Edits to a nanobody against Immunity protein 53

Target, bacterial Immunity protein 53 (possibly a single domain of it): MKNFQWLENWYESHHDGDWEHTYGIRIETIDNPGWKIEIDIAETKFENLEQIFCLIENNENDWHGIEIKNKKYTAVGDIKKLDFLIGKFRNIISTFSKKIIVAFEE

Starting nanobody, numbered sequentially like the target: QVKLEESGGGLVQAGGSLRLSCAASGSTSGLDNMGWFRQAPGKEREFVADIELELGWTYYADSVKGRFTIYRDNYKNTVYLQMNSLKPEDTAVYYCNATDVLEELDYWGQGTQVTVSS

Co-folded model of the target and the binder:
């Protein structure tokens, strides 16, 4: 729940009247069962991030997978992972922002 | 509460190597990331490297890419910074950082001195 509100604020900070006509955030159920989240990062300062797909599977009811590819964050997880998957995106953004802020301070 | 303890700093000649360690203790299950910052005399603290503890994803400052490697142990309580091809410009106090993103908490170690002589 807490990470969902963060995502709302992140979206608010990135729409400019044009971005949201081409790009966006997609959340859907999948047949596993579970969740899939896709967040476009194209035309943001994060667009060059890349991470190969990594699956963590503790058991059939506790699993998630995440990648960043083709300027898109894609994450999947079991039915209890929706806010968790948003939290992983939040973590990536926060970590990258730390790197950018330090670099700009000289 | 989380406590971070750095070790492995020291004096080394340019071109040499050092390995820093940071051990986390206490309520560590909520930590998402651990990493390193550094501060040279008269300069602002700067990012060096970070690892996401669950997935193993790594991030590096451009100035250290290809020379420094961050990695974690099997229990995710300790991170290491392997520093190769060291330069005098790498001279700084190196601080361990750990982050709990959900609670919006950052933890810092006391720092360990790295000195690279020419």
């Amino acid at each position: 729940m807490k990470n969902f509100q963060w995502l709302e604020n992140w979206y608010e900070s990135h729409h400019d009247g044009d971005w949201e006509h081409t790009y966006g955030i997609r959340i859907e159920t999948i047949d596993n069962p579970g969740w899939k989240i896709e967040i476009d990062i194209a035309e943001t300062k994060f667009e060059n991030l890349e991470q190969i797909f990594c699956l963590i599977e503790n058991n059939e009811n506790d699993w998630h997978g995440i990648e960043i590819k083709n300027k898109k964050y894609t994450a999947v997880g079991d039915i209890k992972k929706l806010d968790f998957l948003i939290g992983k995106f939040r973590n990536i953004i926060s970590t990258f922002s730390k790197k950018i802020i330090v670099a700009f301070e000289e | 509460q989380v406590k971070l303890e750095e070790s492995g700093g020291g004096l080394v000649q340019a071109g040499g190597s050092l390995r820093l360690s940071c051990a986390a203790s206490g309520s560590t299950s909520g930590l998402d990331n651990m990493g390193w910052f550094r501060q040279a005399p008269g300069k602002e603290r700067e990012f060096v490297a970070d690892i996401e503890l669950e997935l193993g994803w790594t991030y590096y400052a451009d100035s250290v890419k290809g020379r420094f490697t961050i990695y974690r142990d099997n229990y995710k309580n300790t991170v290491y910074l392997q520093m190769n091809s060291l330069k005098p410009e790498d001279t700084a106090v190196y601080y361990c950082n750990a982050t709990d993103v959900l609670e919006e908490l950052d933890y810092w170690g006391q720092g360990t001195q790295v000195t690279v002589s020419s």

All structures and changes in binding described here were computed, and none was measured.

Mutant 1. The nanobody received E54N in CDR2 and V101T in CDR3. E54 had formed a salt bridge with target K88 and rested against I56, while V101 lay on target R90 and N91. Predicted binding was essentially unchanged, and the starting design remained the current lead. N54 hydrogen-bonded to target H64 and K88, and T101 added a hydrogen bond to N91. These bonds may have offset the lost salt bridge.

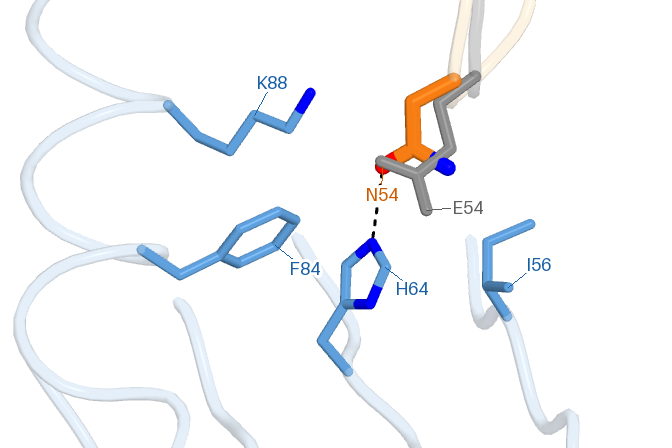
E54N near target I56, H64 and K88, with the old side chain gray, the new one orange and target residues blue. The close-ups each come from a single predicted structure, whose polar contacts are dashed; only those that persist from model to model count as bonds in the text.

Mutant 2. E54L and L55I changed neighbouring CDR2 residues: the partner of target K88, and a leucine nestled against target C54, I56 and I66. Predicted affinity decreased, and neither edit was kept. No reliable binding pose emerged. Leucine cannot pair with a lysine's charge, and isoleucine branches closer to the backbone, so either edit could have spoiled the fit.

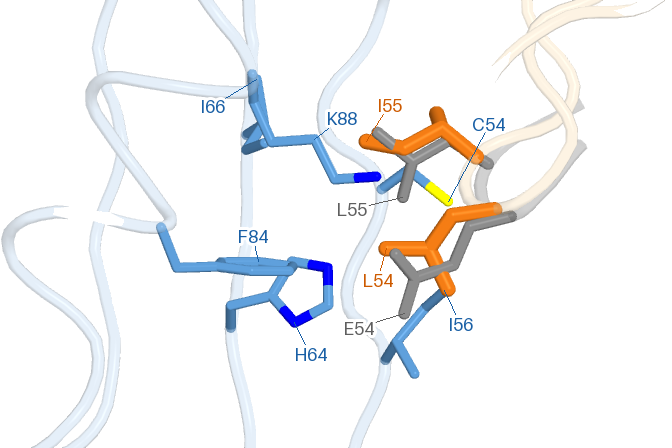
E54L and L55I laid onto the earlier pose, near target C54, I56, I66 and K88.

Mutant 3. E54D shortened the acid facing target K88 and I56, while E106D's reverse, D106E, lengthened the CDR3 acid paired with target K98. Predicted affinity increased greatly, making this the current lead. D54 retained the K88 salt bridge, packed against that lysine and hydrogen-bonded to target H64. E106 only grazed K98, and nanobody E103 gained a salt bridge with target K2. Aspartate plausibly combined asparagine's fit with glutamate's charge, although its contribution was not isolated.

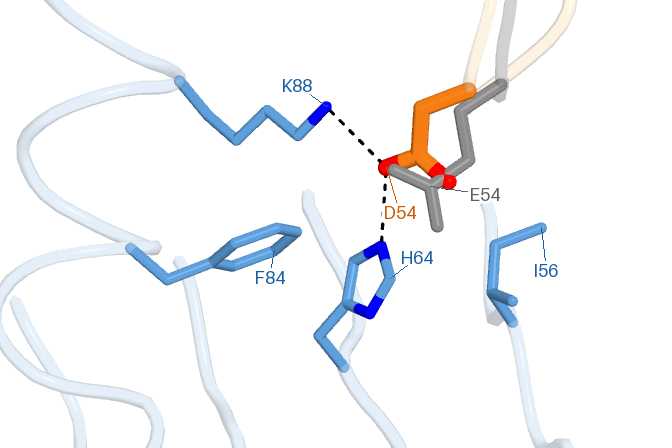
E54D beside target I56, H64, F84 and K88.

Mutant 4. E52I replaced another CDR2 acid salt-bridged to target K88, and D54E restored glutamate at the position contacting H64 and K88. The modelled interface deteriorated sharply, so both edits were dropped. The complex could not be placed with confidence. Removing one acid and lengthening the other probably disrupted the arrangement around the lysine.

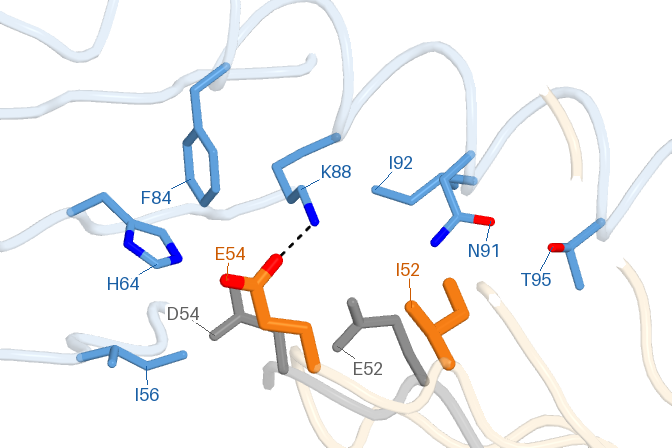
E52I and D54E with target H64, K88, N91 and I92.

Mutant 5. N33I altered a CDR1 residue hydrogen-bonded to target N91 and T95. It came with Y59E in CDR2, where tyrosine hydrogen-bonded to target Q51 and leaned on T95. The pair was predicted to be strongly deleterious and was discarded. There was no dependable pose to inspect, but isoleucine's side chain cannot hydrogen-bond, and glutamate replaces a broad ring with a charge. Either could have been costly.

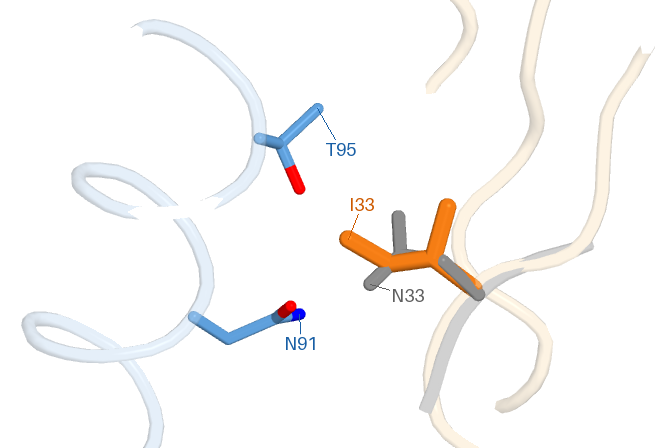
N33I laid onto the earlier pose, facing target N91 and T95.

Mutant 6. E52Y exchanged a salt-bridge partner of target K88 for an aromatic residue. V101I enlarged a valine that lay against target R90 and N91 and made a backbone hydrogen bond to R90. Predicted binding was greatly reduced, leaving the current lead in place. Y52 packed against target N91 and I92, and I101 against R90, N91 and S94. The added packing apparently did not repay the loss of the salt bridge and backbone bond.

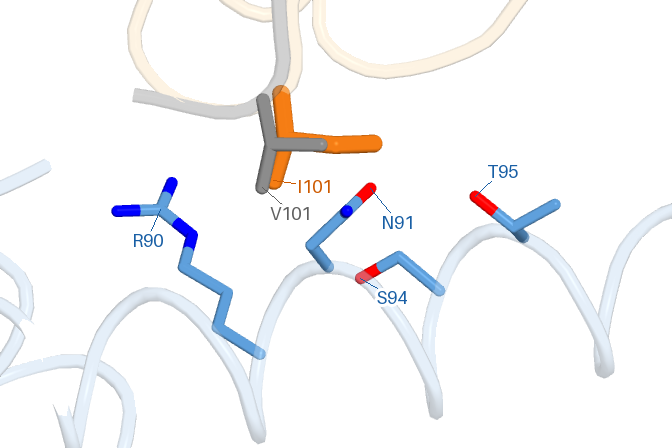
V101I against target R90, N91, S94 and T95.

Mutant 7. Y59F removed the hydroxyl from the ring contacting target Q51 and T95, and L102E put an acid in CDR3 where leucine had touched target K2. Together they were predicted to improve binding, and this became the current lead. F59 only brushed target L49 and Q51, while nanobody W57 gained packing on target I68. E102 stayed against K2 but lay near the like-charged target D83. An acid may suit the nearby lysine, though the contacts did not clearly explain the gain.

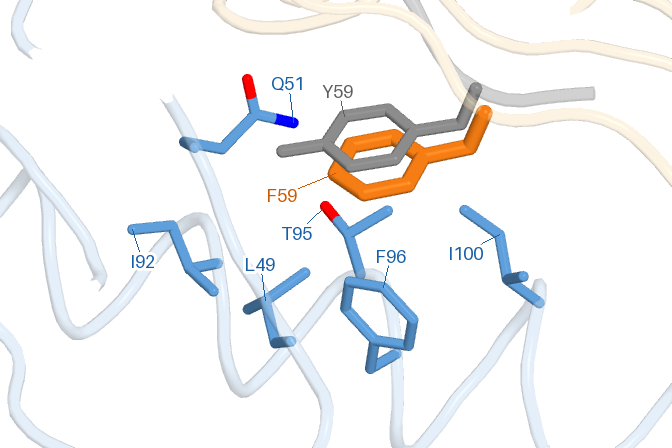
Y59F near target L49, Q51, T95 and F96.

Mutant 8. D50H changed a CDR2 residue resting on target T95, and F59Y returned the hydroxyl to the ring skimming target L49 and Q51. The modelled interface improved, and both edits entered the current lead. H50 still lay on T95, while Y59 regained its Q51 hydrogen bond and packed against Q51 and target F96. The better-seated tyrosine may have helped, as may replacing a charge with a ring beside T95.

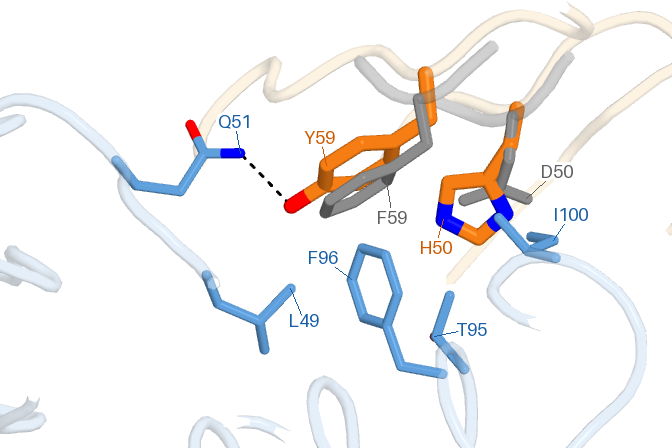
D50H and F59Y with target Q51, T95 and F96.

Mutant 9. H50T reduced the side chain on target T95, and D54I made the residue bound to target H64 and K88 hydrophobic. Predicted affinity decreased steeply, and the mutant was set aside. Its pose was too uncertain to interpret. As with leucine earlier, position 54 could offer neither a salt bridge nor a side-chain hydrogen bond, a likely cost, though H50T may have contributed.

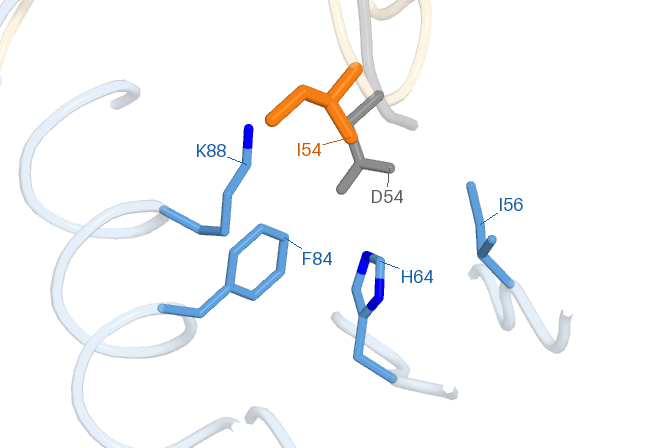
D54I beside target I56, H64, F84 and K88.

Mutant 10. H50D put aspartate back at the contact with target T95, and E52D shortened an acid paired with target K88. These edits were predicted to impair binding and were not retained. D50 still touched T95, and D52 kept the salt bridge while adding a hydrogen bond to target N91. However, nanobody Y59 lost its Q51 hydrogen bond and F96 packing on the target, suggesting that CDR2 had settled less favorably.

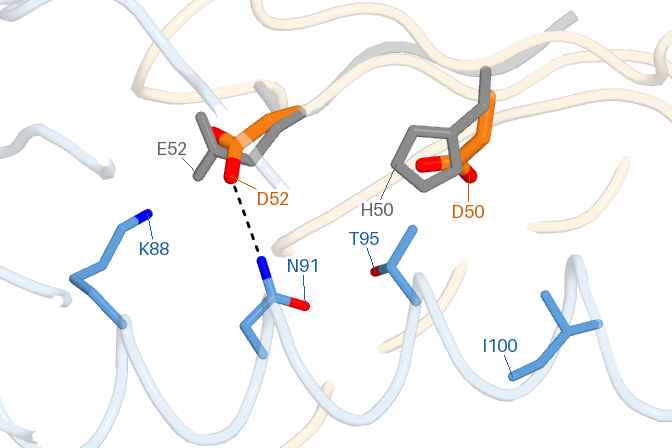
H50D and E52D near target K88, N91 and T95.

Mutant 11. W57Q replaced the CDR2 tryptophan covering target Q51, I66 and I92, while Y59F altered the ring contacting Q51 and F96. The modelled interface deteriorated markedly, and the current lead stood. Q57 made only glancing contact with target E50 and Q51, as did F59 with T95. Since Y59F had been tolerated in mutant 7, uncovering the target's isoleucines was the likelier cause.

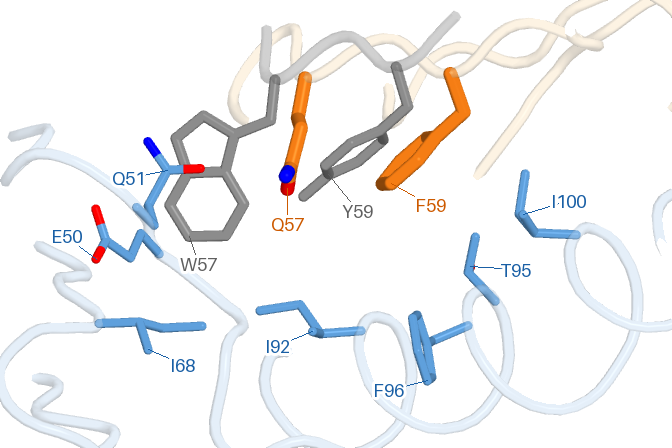
W57Q and Y59F with target E50, Q51, I92, T95 and F96.

Mutant 12. D32G removed a CDR1 side chain that scarcely reached target N91, and E102D shortened the acid near target D83. A large decrease in predicted affinity followed, and neither edit was carried forward. G32 remained marginal, while D102 hydrogen-bonded to target N3 and made a backbone hydrogen bond with K2. These contacts did not account for the loss, although glycine might have loosened CDR1.

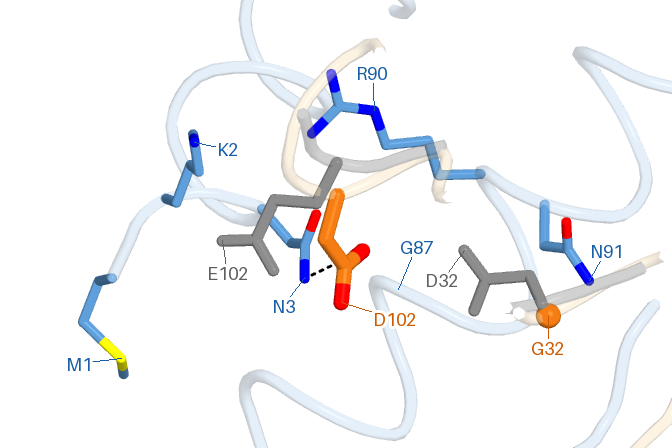
D32G and E102D near target K2, N3, R90 and N91.

Mutant 13. D54P placed proline at the position engaging target H64 and K88, and E106N neutralized an acid at the fringe of target K98. Predicted binding was severely reduced, so the current lead was kept. No trustworthy pose was obtained. Proline removes the carboxylate and constrains the backbone, making it a more plausible cause than the peripheral edit.

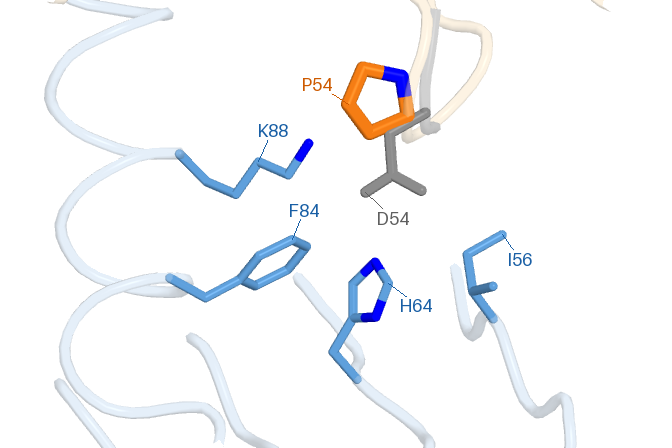
D54P laid onto the earlier pose, near target H64 and K88.

Mutant 14. W57M put a flexible hydrophobic chain where tryptophan spanned target Q51, I66 and I92. E102S removed the charge near target D83. The combination was predicted to be highly deleterious and was dropped. M57 reached Q51 and I92 but not I66, and nanobody Y59 lost its Q51 hydrogen bond and F96 contact. S102 just skimmed target K2, N3 and R90. Methionine probably lacked the breadth to replace the ring, though serine may have shared the cost.

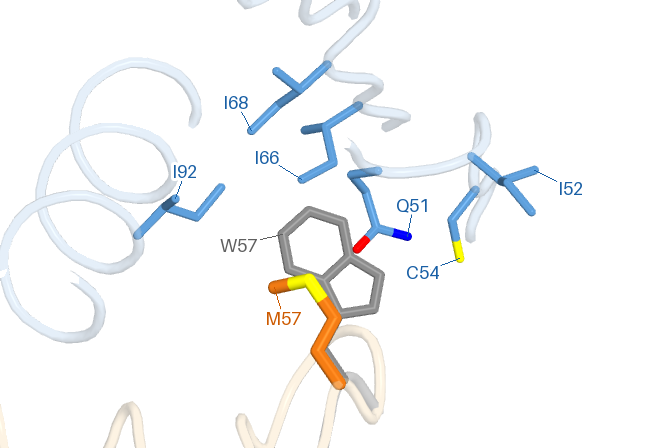
W57M among target Q51, C54, I66, I68 and I92.

Mutant 15. H50D again replaced the histidine on target T95, this time with E102P at the acid near target D83. The edits were predicted to impair binding substantially and were discarded. D50 hardly reached T95, P102 sat loosely by target M1, N3 and R90, and nanobody Y59 lost its packing on target F96. That packing had also vanished in mutant 10, hinting that H50 helped seat the tyrosine. Proline may additionally have strained CDR3.

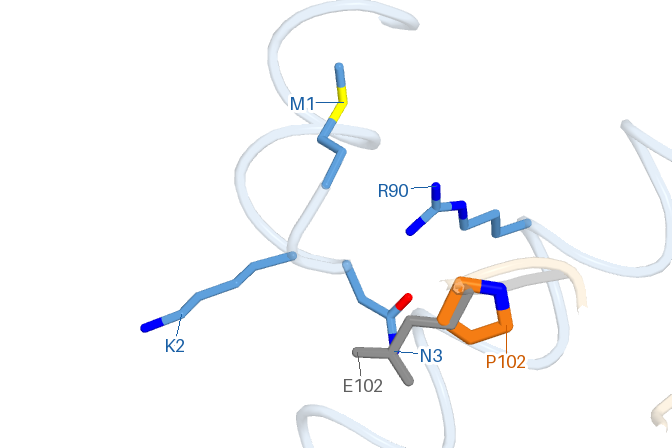
E102P near target M1, K2, N3 and R90.

Mutant 16. Y59F again modified the ring on target Q51 and F96, and V101S shrank the residue lying across target R90, N91 and S94. Predicted affinity decreased considerably, and the current lead was unchanged. F59 barely met target L49 and Q51, while S101 exchanged its packing for a hydrogen bond to N91. Threonine had kept packing there in mutant 1, so serine may have been too small, compounding the weaker ring contacts.

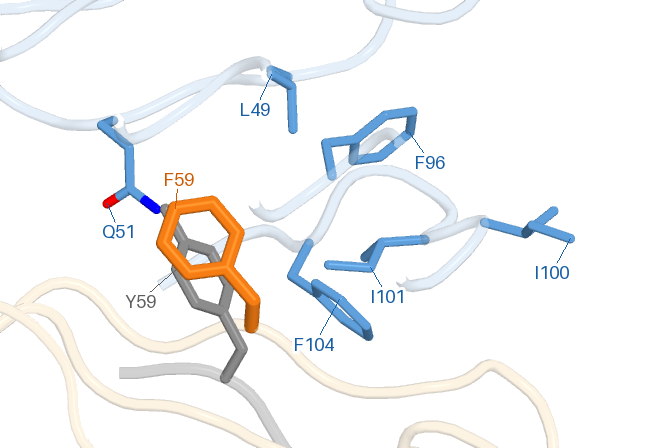
Y59F with target L49, Q51 and F96.

The best design overall was mutant 8, carrying D50H, E54D, L102E and D106E. Its predicted binding was greatly improved over the start, with moderate confidence in the modelled interface.

Final nanobody: QVKLEESGGGLVQAGGSLRLSCAASGSTSGLDNMGWFRQAPGKEREFVAHIELDLGWTYYADSVKGRFTIYRDNYKNTVYLQMNSLKPEDTAVYYCNATDVEEELEYWGQGTQVTVSS

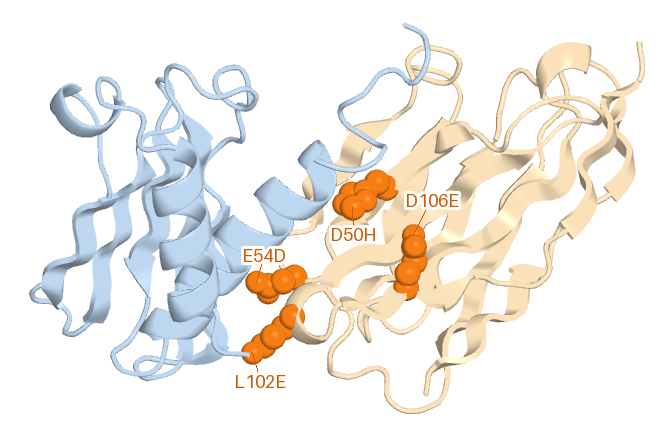
The final complex, with the target pale blue, the nanobody pale orange and side chains differing from the start as orange spheres.

Because edits came in pairs, preferences at single positions remain inferences. The predictions favored an interface carried mainly by CDR2. Target K88 was best met by acids, glutamate at nanobody position 52 and the shorter aspartate at 54, which also reached target H64. The hydrophobic surface of target C54, I66 and I92 suited leucine at 55 and a broad tryptophan at 57. Tyrosine at 59 engaged target Q51 and F96, with histidine at 50 on T95.

Outside CDR2, the predictions favored a hydrogen-bonding N33 facing target N91, a compact branched residue at 101, and glutamate at 102 despite nearby target D83. Nanobody E104 formed a salt bridge with target R90 but was never varied. The models argued against hydrophobic residues or proline in place of the acids at 52 and 54, smaller side chains at 57, and serine at 101 or shorter replacements at 102, even when these offered new hydrogen bonds.